# Reading a minibinder interface on a DNA helicase

The target is a superfamily II DNA helicase from Eubacteriales, or possibly one domain of it: MSRKPRVRYNLSDLTGQKNPSKEDINNILRAADEIIASAGRTMLAKILKGSKDKKVLENGLYQCPSYGYYNMLTIEEITKIIDWMIVNGYLEIYYNGRLPMIVFSERGWETYKPYYVDELYSLVLKVNEIGAENLIERLKQTNRQVVKMLLLKIGESKNIGFIRFLMEWELVEVKKVRIIINHTISKLKSVYI

The starting binder has 63 residues: MLSKEEREKIFKERLEELYKEYPDLSPEAKRKFYRGGEQVVESGEMSPEDYIEFLKYQAKYYE

The two are predicted to dock like this:
């Protein structure tokens, strides 16, 4: 007897549906990241709509940068765009029933990672404005693949101005991440020996 | 059918086992998995065991 970790879910009729832009896809994936493996299409549509639904507010989902990205559309219109994302392999639905849940596909995850890295990199550029301790606490919470890509991007920047921030971050991270941060610092210093 | 309390106990026990199998899961991922499990427990539409098995297929993206 085989396990069935995923089942097909019935999707909207996409006749006449316009393809979302690259910016649209990234914003949908950014909103989806807030609820991965924990909610379905309806909750994703509510985030993108900017809904004040009780669960959106209670879970702090209004803090997502993509909250309200589609505030000009109806929930029905947003749901069709989400279904386009599923048909085109950016998102998947697990469990066909009253509790279907959104998850990343491999295509969705690989598309999304660099977008989220760019968001975090822009925060690192503003670290003096937002405070190093606050940013470090967020980075300690962040997916390790994303953190690794961020550190690679920082190291490739050749910007020694990041070294002070990296040293502060290294002091408070776990060993696996400290090793990567240390390597990044060394890479930046080697440019200016 | 198991009570909500029994489902919650099973979920929490199996989730801790999952975290031992995937020790590099970020705190952000753990909060998402816990939130999803609360909805599974509350609704009763899926067994906690089935939800945990599903999470294993997602956990590989969050190491």

The site combines hydrophobic target residues, including A37, Y94, M101, V103, F104 and W109, with charged ones such as D33, R98 and K176. The binder meets it with its second and third helices and nearby loops. All complexes here are modelled, and all binding outcomes are predicted from them rather than measured.

## Design 1

Are Y51F and Y61M together expected to enhance or reduce affinity?

Prediction: They enhance it greatly. In helix 3, F51 still rests on target M101 but lacks tyrosine's hydrogen bond to the target A37 backbone. M61 keeps target W109 and adds target F104 and E106, suggesting that a flexible side chain fits this patch better. Neither substitution is tested alone, and both enter the baseline.

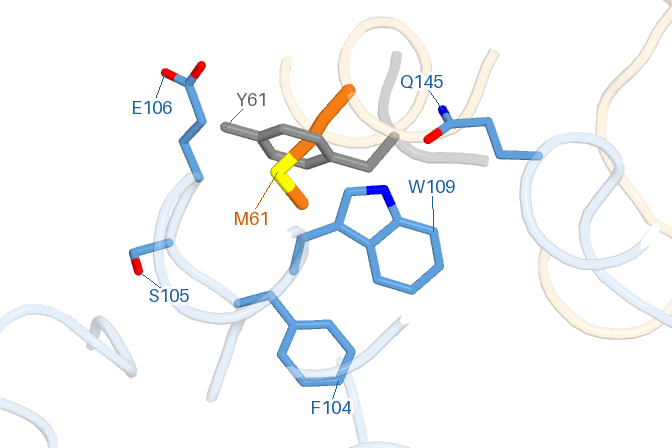
Y61M beside target F104, E106, W109 and Q145, with the old side chain gray, the new one orange and target residues blue. Each close-up shows one of several predicted models, with close polar atoms joined by dashes; only those that persist from model to model count as bonds in the text.

## Design 2

Is G36W affinity-enhancing, affinity-reducing or neutral?

Prediction: Strongly reducing. This helix 2 glycine only grazes target A37, S38 and M101. Tryptophan presses against target I36 and A37, but the binder shifts and its D24 loses a salt bridge to target R144. There is probably too little room for the ring.

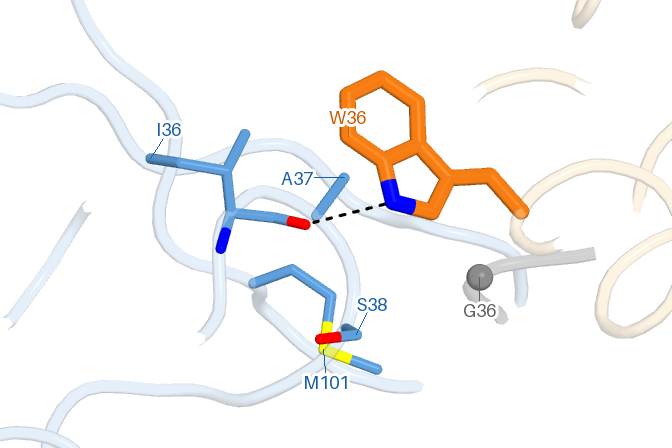
G36W beside target I36, A37, S38 and M101.

## Design 3

Would P27L with K32M hurt binding?

Prediction: Yes, badly, and no reliable bound arrangement emerges. In the baseline's helix 2, P27 touches target Q141 and K32 forms a salt bridge with target D33. Methionine cannot supply that charge, which may contribute.

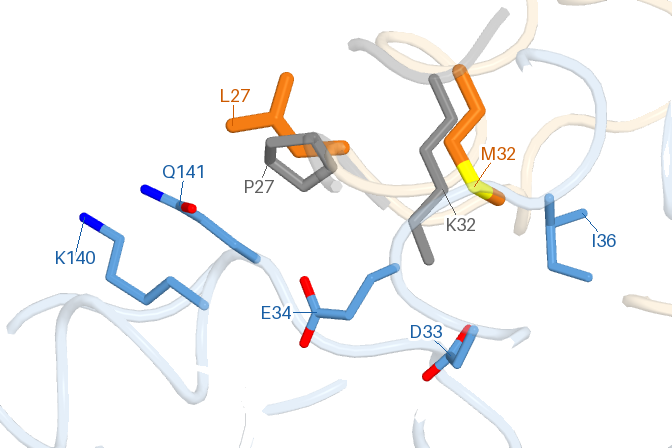
K32M and P27L beside target D33, E34 and Q141.

## Design 4

Is E28G an improvement or a regression from the baseline?

Prediction: A regression. Glycine removes a negative charge near target D33 and keeps the backbone hydrogen bond to target Q141, so the contacts do not explain the decline. Its flexibility may weaken helix 2.

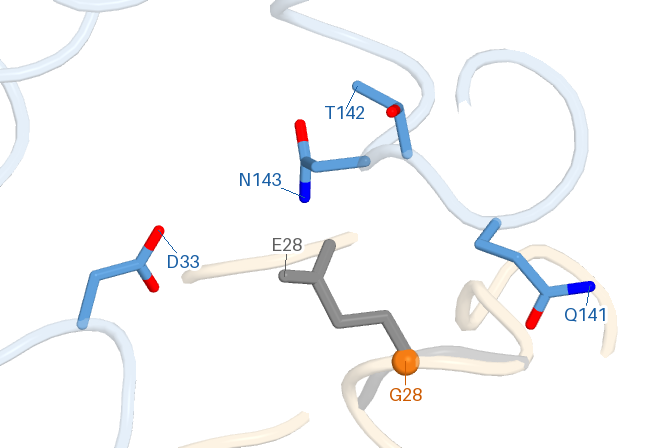
E28G beside target D33 and Q141.

## Design 5

Would passing over F54Y mean missing a better binder?

Prediction: No, binding declines. Either ring lies against target Y94 and V103 from helix 3. The added hydroxyl has a cost that these contacts do not reveal.

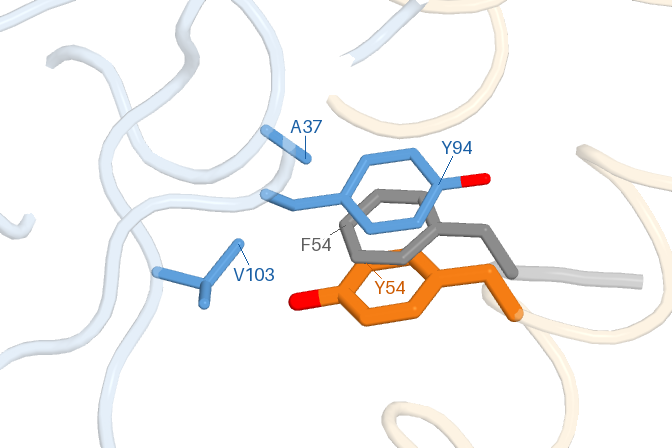
F54Y beside target A37, Y94 and V103.

## Design 6

How do E45L and E63Y affect the bound state?

Prediction: They destabilise it greatly. Loop residue 45 still touches target R98 but no longer offers an opposite charge. At the binder's end, residue 63 loses its backbone hydrogen bond to target Q145, and elsewhere binder D24 loses its salt bridge to target R144. Any of these could matter.

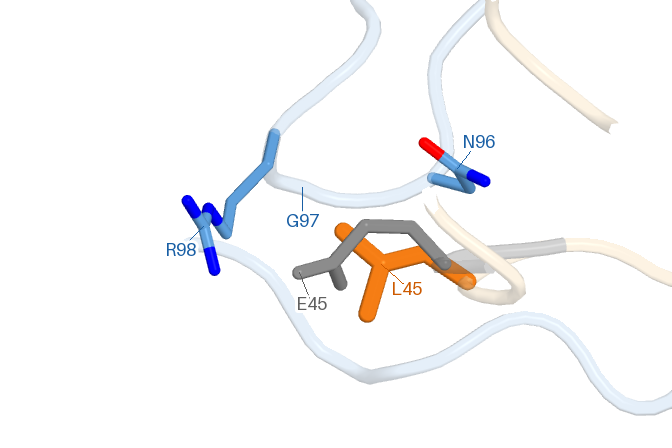
E45L beside target N96, G97 and R98.

## Design 7

Should P27L, L55W and M61L together raise or lower affinity?

Prediction: They lower it. L27 keeps target Q141, W55 in helix 3 makes fuller contact with target A37, and L61 covers the same patch as methionine. Binder K32, however, loses its hydrogen bond to the target D33 backbone. Added contacts need not mean a better fit.

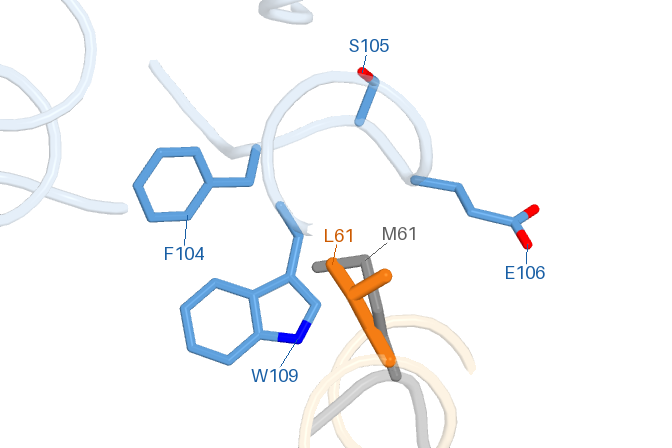
M61L beside target F104, E106 and W109.

## Design 8

Is the combination of D24S, K32G and F51D enhancing, reducing or neutral for affinity?

Prediction: Strongly reducing, with no dependable placement of the binder. The substitutions remove the side chains that form salt bridges with target R144, K176 and D33, and replace the ring on target M101 with a charge. Each is plausibly costly.

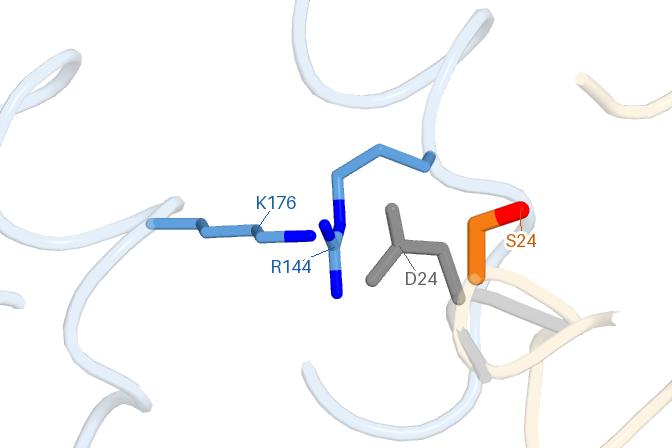
D24S beside target R144 and K176, with the variant laid onto the earlier design's pose.

## Design 9

Would R31I, V40L and S43N hurt how the binder sticks?

Prediction: Yes, severely, and its position becomes uncertain. All three lie in helix 2. Isoleucine cannot reproduce the hydrogen bond from R31 to target Q141. V40 and S43 only brush the target around L99, where larger replacements may not fit.

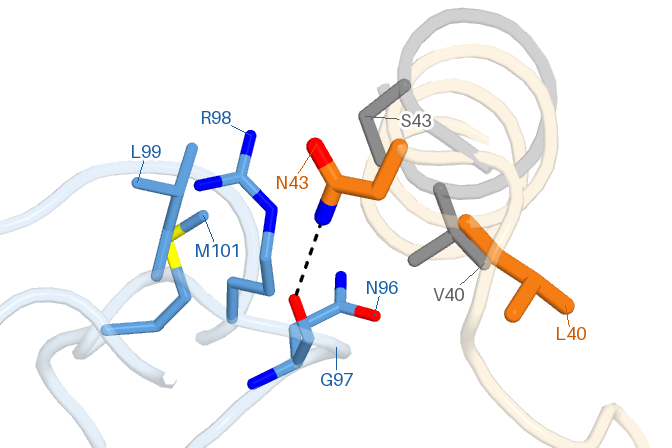
V40L and S43N beside target N96, L99 and M101.

## Design 10

Do V40M, F54W and M61N improve on the baseline or fall behind it?

Prediction: They fall far behind, leaving no trustworthy complex. Residue 40 grows near target L99, and residue 54 grows against target Y94 and V103. A short polar side chain replaces the methionine on target F104 and W109. Crowding or lost hydrophobic contact could be responsible.

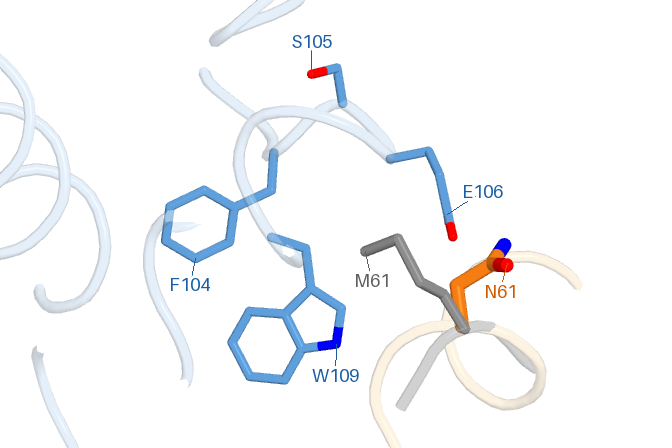
M61N beside target F104, E106 and W109.

## Design 11

Would skipping E28Y with F51L mean missing a better binder?

Prediction: No, binding declines sharply and the docking is unresolved. Tyrosine adds bulk near target D33 and Q141, while leucine replaces the flat ring on target M101. Their effects cannot be separated.

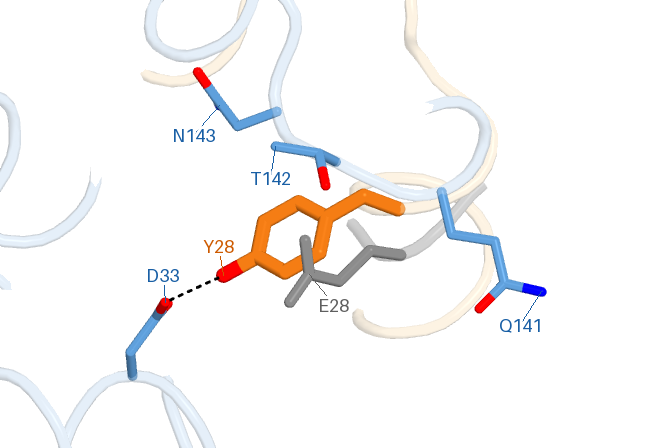
E28Y beside target D33 and Q141.

## Design 12

What do Q39K, E45G and M46E do to the bound state?

Prediction: They leave it about the same. In helix 2, K39 touches target S38 without glutamine's hydrogen bond. In the loop, G45 largely lets go of target R98, while E46 trades packing against target Y94 for hydrogen bonds to it and to the target N96 backbone. Gains may offset losses, and the baseline stays.

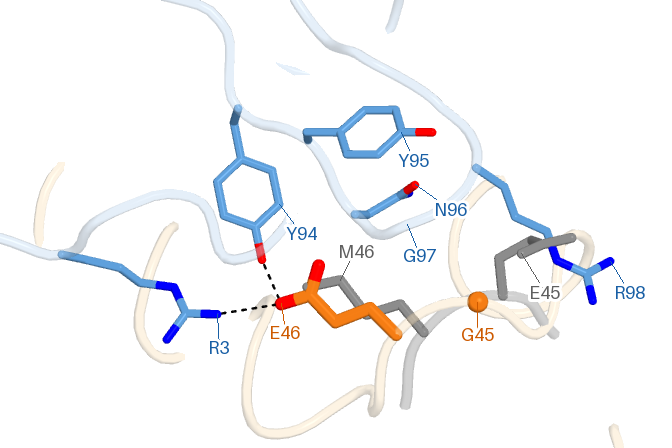
M46E and E45G beside target Y94, N96 and R98.

## Design 13

Are E28I, S43A and F51I expected to enhance or reduce affinity?

Prediction: They reduce it greatly, and no convincing complex results. In the baseline, these positions lie by target Q141, L99 and M101, respectively. As in design 11, changing E28 while removing the F51 ring fares poorly, perhaps because the new shapes fit badly.

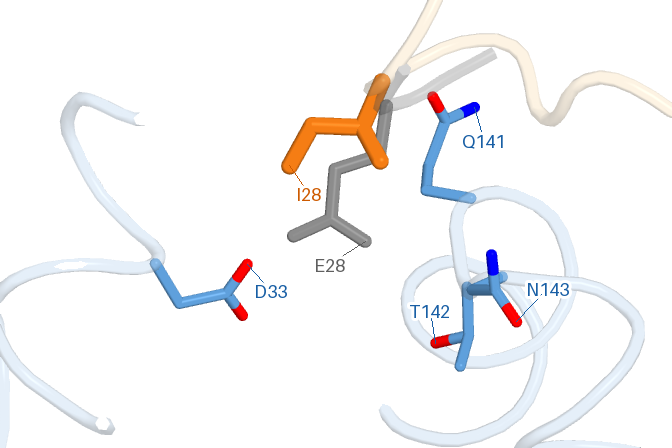
E28I beside target D33 and Q141.

## Design 14

How would you classify Q58L: enhancing, reducing or neutral?

Prediction: Affinity-enhancing. This helix 3 residue lies against target V103 before and after, and binder M61 gains contact with target S105. Nonpolar leucine probably suits the valine better than an amide does. Q58L joins the baseline.

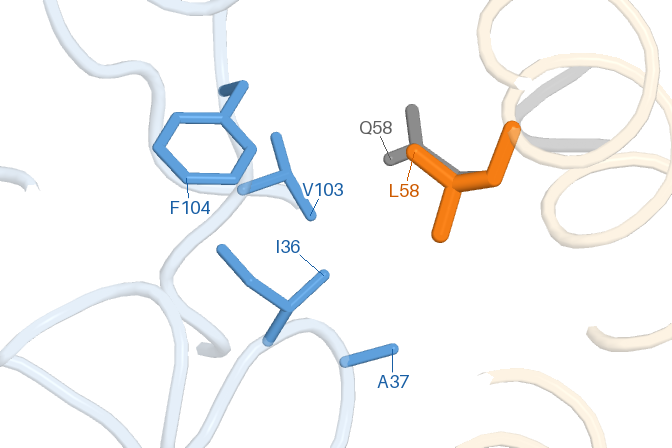
Q58L beside target I36, A37, V103 and F104.

## Design 15

Would P27I, D50T and Y57A hurt binding?

Prediction: No, there is likely no real effect. I27 keeps proline's contact with target Q141. In helix 3, residue 50 stays at the fringe near target Y94, and A57 gives up only faint contacts with target E92, F104 and E106. The baseline is unchanged.

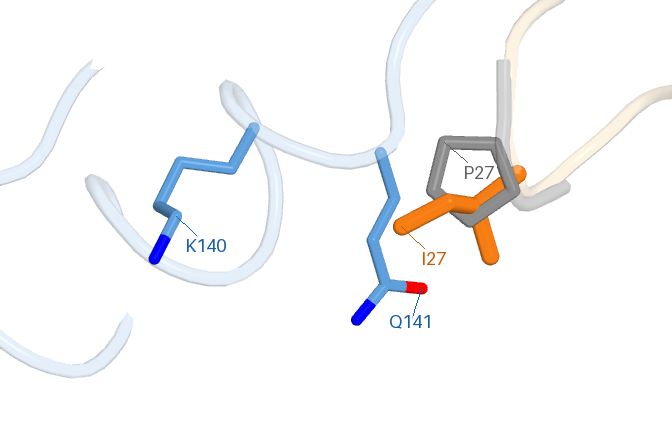
P27I beside target K140 and Q141.

## Design 16

Do Q39K, E45G and F51Y make an improvement or a regression?

Prediction: A large regression. K39 keeps the hydrogen bond to target S38, but G45 loses a salt bridge to target R98. Y51 regains its bond to the target A37 backbone while exchanging target M101 for N96. Design 12 tolerates the first two substitutions, which casts suspicion on F51Y, although that design also has M46E and an earlier baseline.

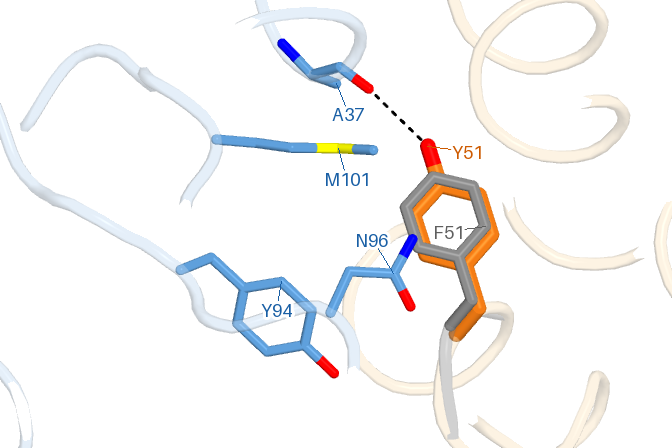
F51Y beside target A37, N96 and M101.

## Design 17

Would leaving out F11L with Q39N mean missing a better binder?

Prediction: No, binding is about the same. Residue 11 in helix 1 has no lasting target contact in either form, and the shorter amide at 39 still bonds to the target S38 backbone. Neither is carried forward.

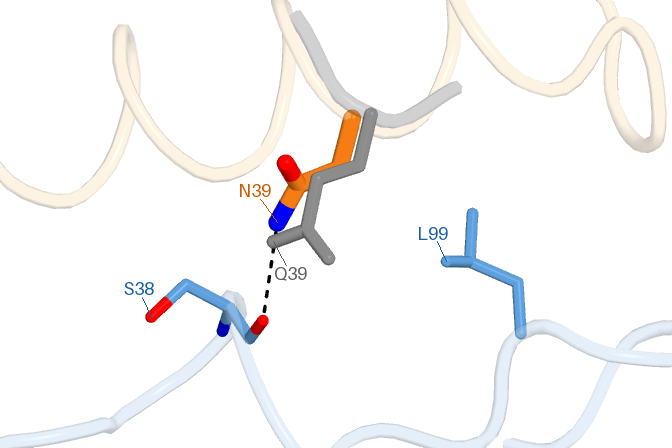
Q39N beside target S38 and L99.

## Design 18

How do R35L, F54Q and L58V affect the bound state?

Prediction: They stabilise it. In helix 2, residue 35 largely withdraws from target S38. Q54 keeps target Y94 but gives up target A37 and V103, while V58 stays on target V103. Elsewhere, binder F33 gains contact with target A37 and binder Y57 bonds to target E92, although binder R31 loses its bond to target Q141. The gain may come from this resettling, and all three substitutions are kept.

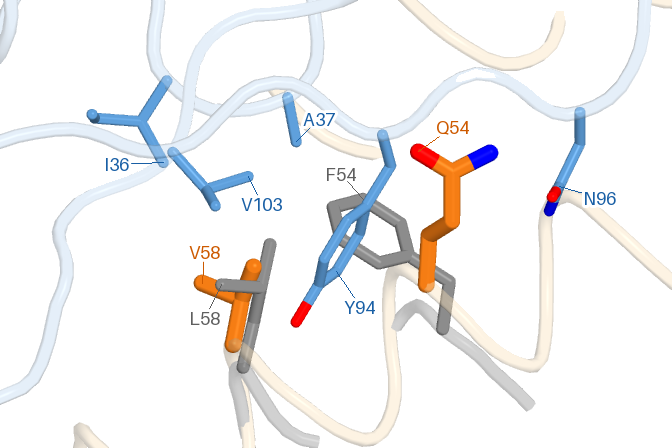
F54Q and L58V beside target A37, Y94 and V103.

## What this target wants

Design 18 is the best overall, with far better predicted binding than the start. It carries R35L, Y51F, F54Q, Q58V and Y61M: MLSKEEREKIFKERLEELYKEYPDLSPEAKRKFYLGGEQVVESGEMSPEDFIEQLKYVAKMYE

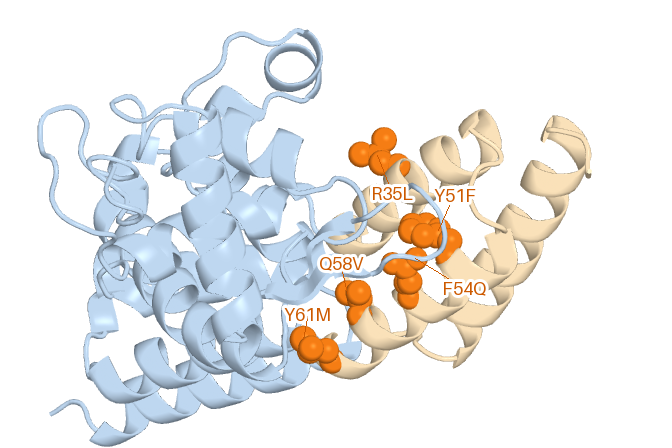
The final complex, with the target pale blue, the binder pale orange and side chains that differ from the start as orange spheres.

The predictions favor nonpolar side chains at three helix 3 positions: phenylalanine at 51 on target M101, leucine or valine at 58 on target V103, and methionine at 61 across target F104 and W109. Only Q58L shows its benefit in isolation. Position 54 accepts glutamine in combination, whereas tyrosine alone does worse.

Around this core, they favor retaining binder D24 opposite target R144 and K176, K32 opposite target D33, and E45 opposite target R98. That evidence comes from combined substitutions, and E45 is dispensable in one of them. Binder positions 11, 27, 39, 50 and 57 tolerate some change.

The predictions argue against tryptophan at 36 and glycine at 28, and, less directly, against replacing F51 or stripping away the salt bridges.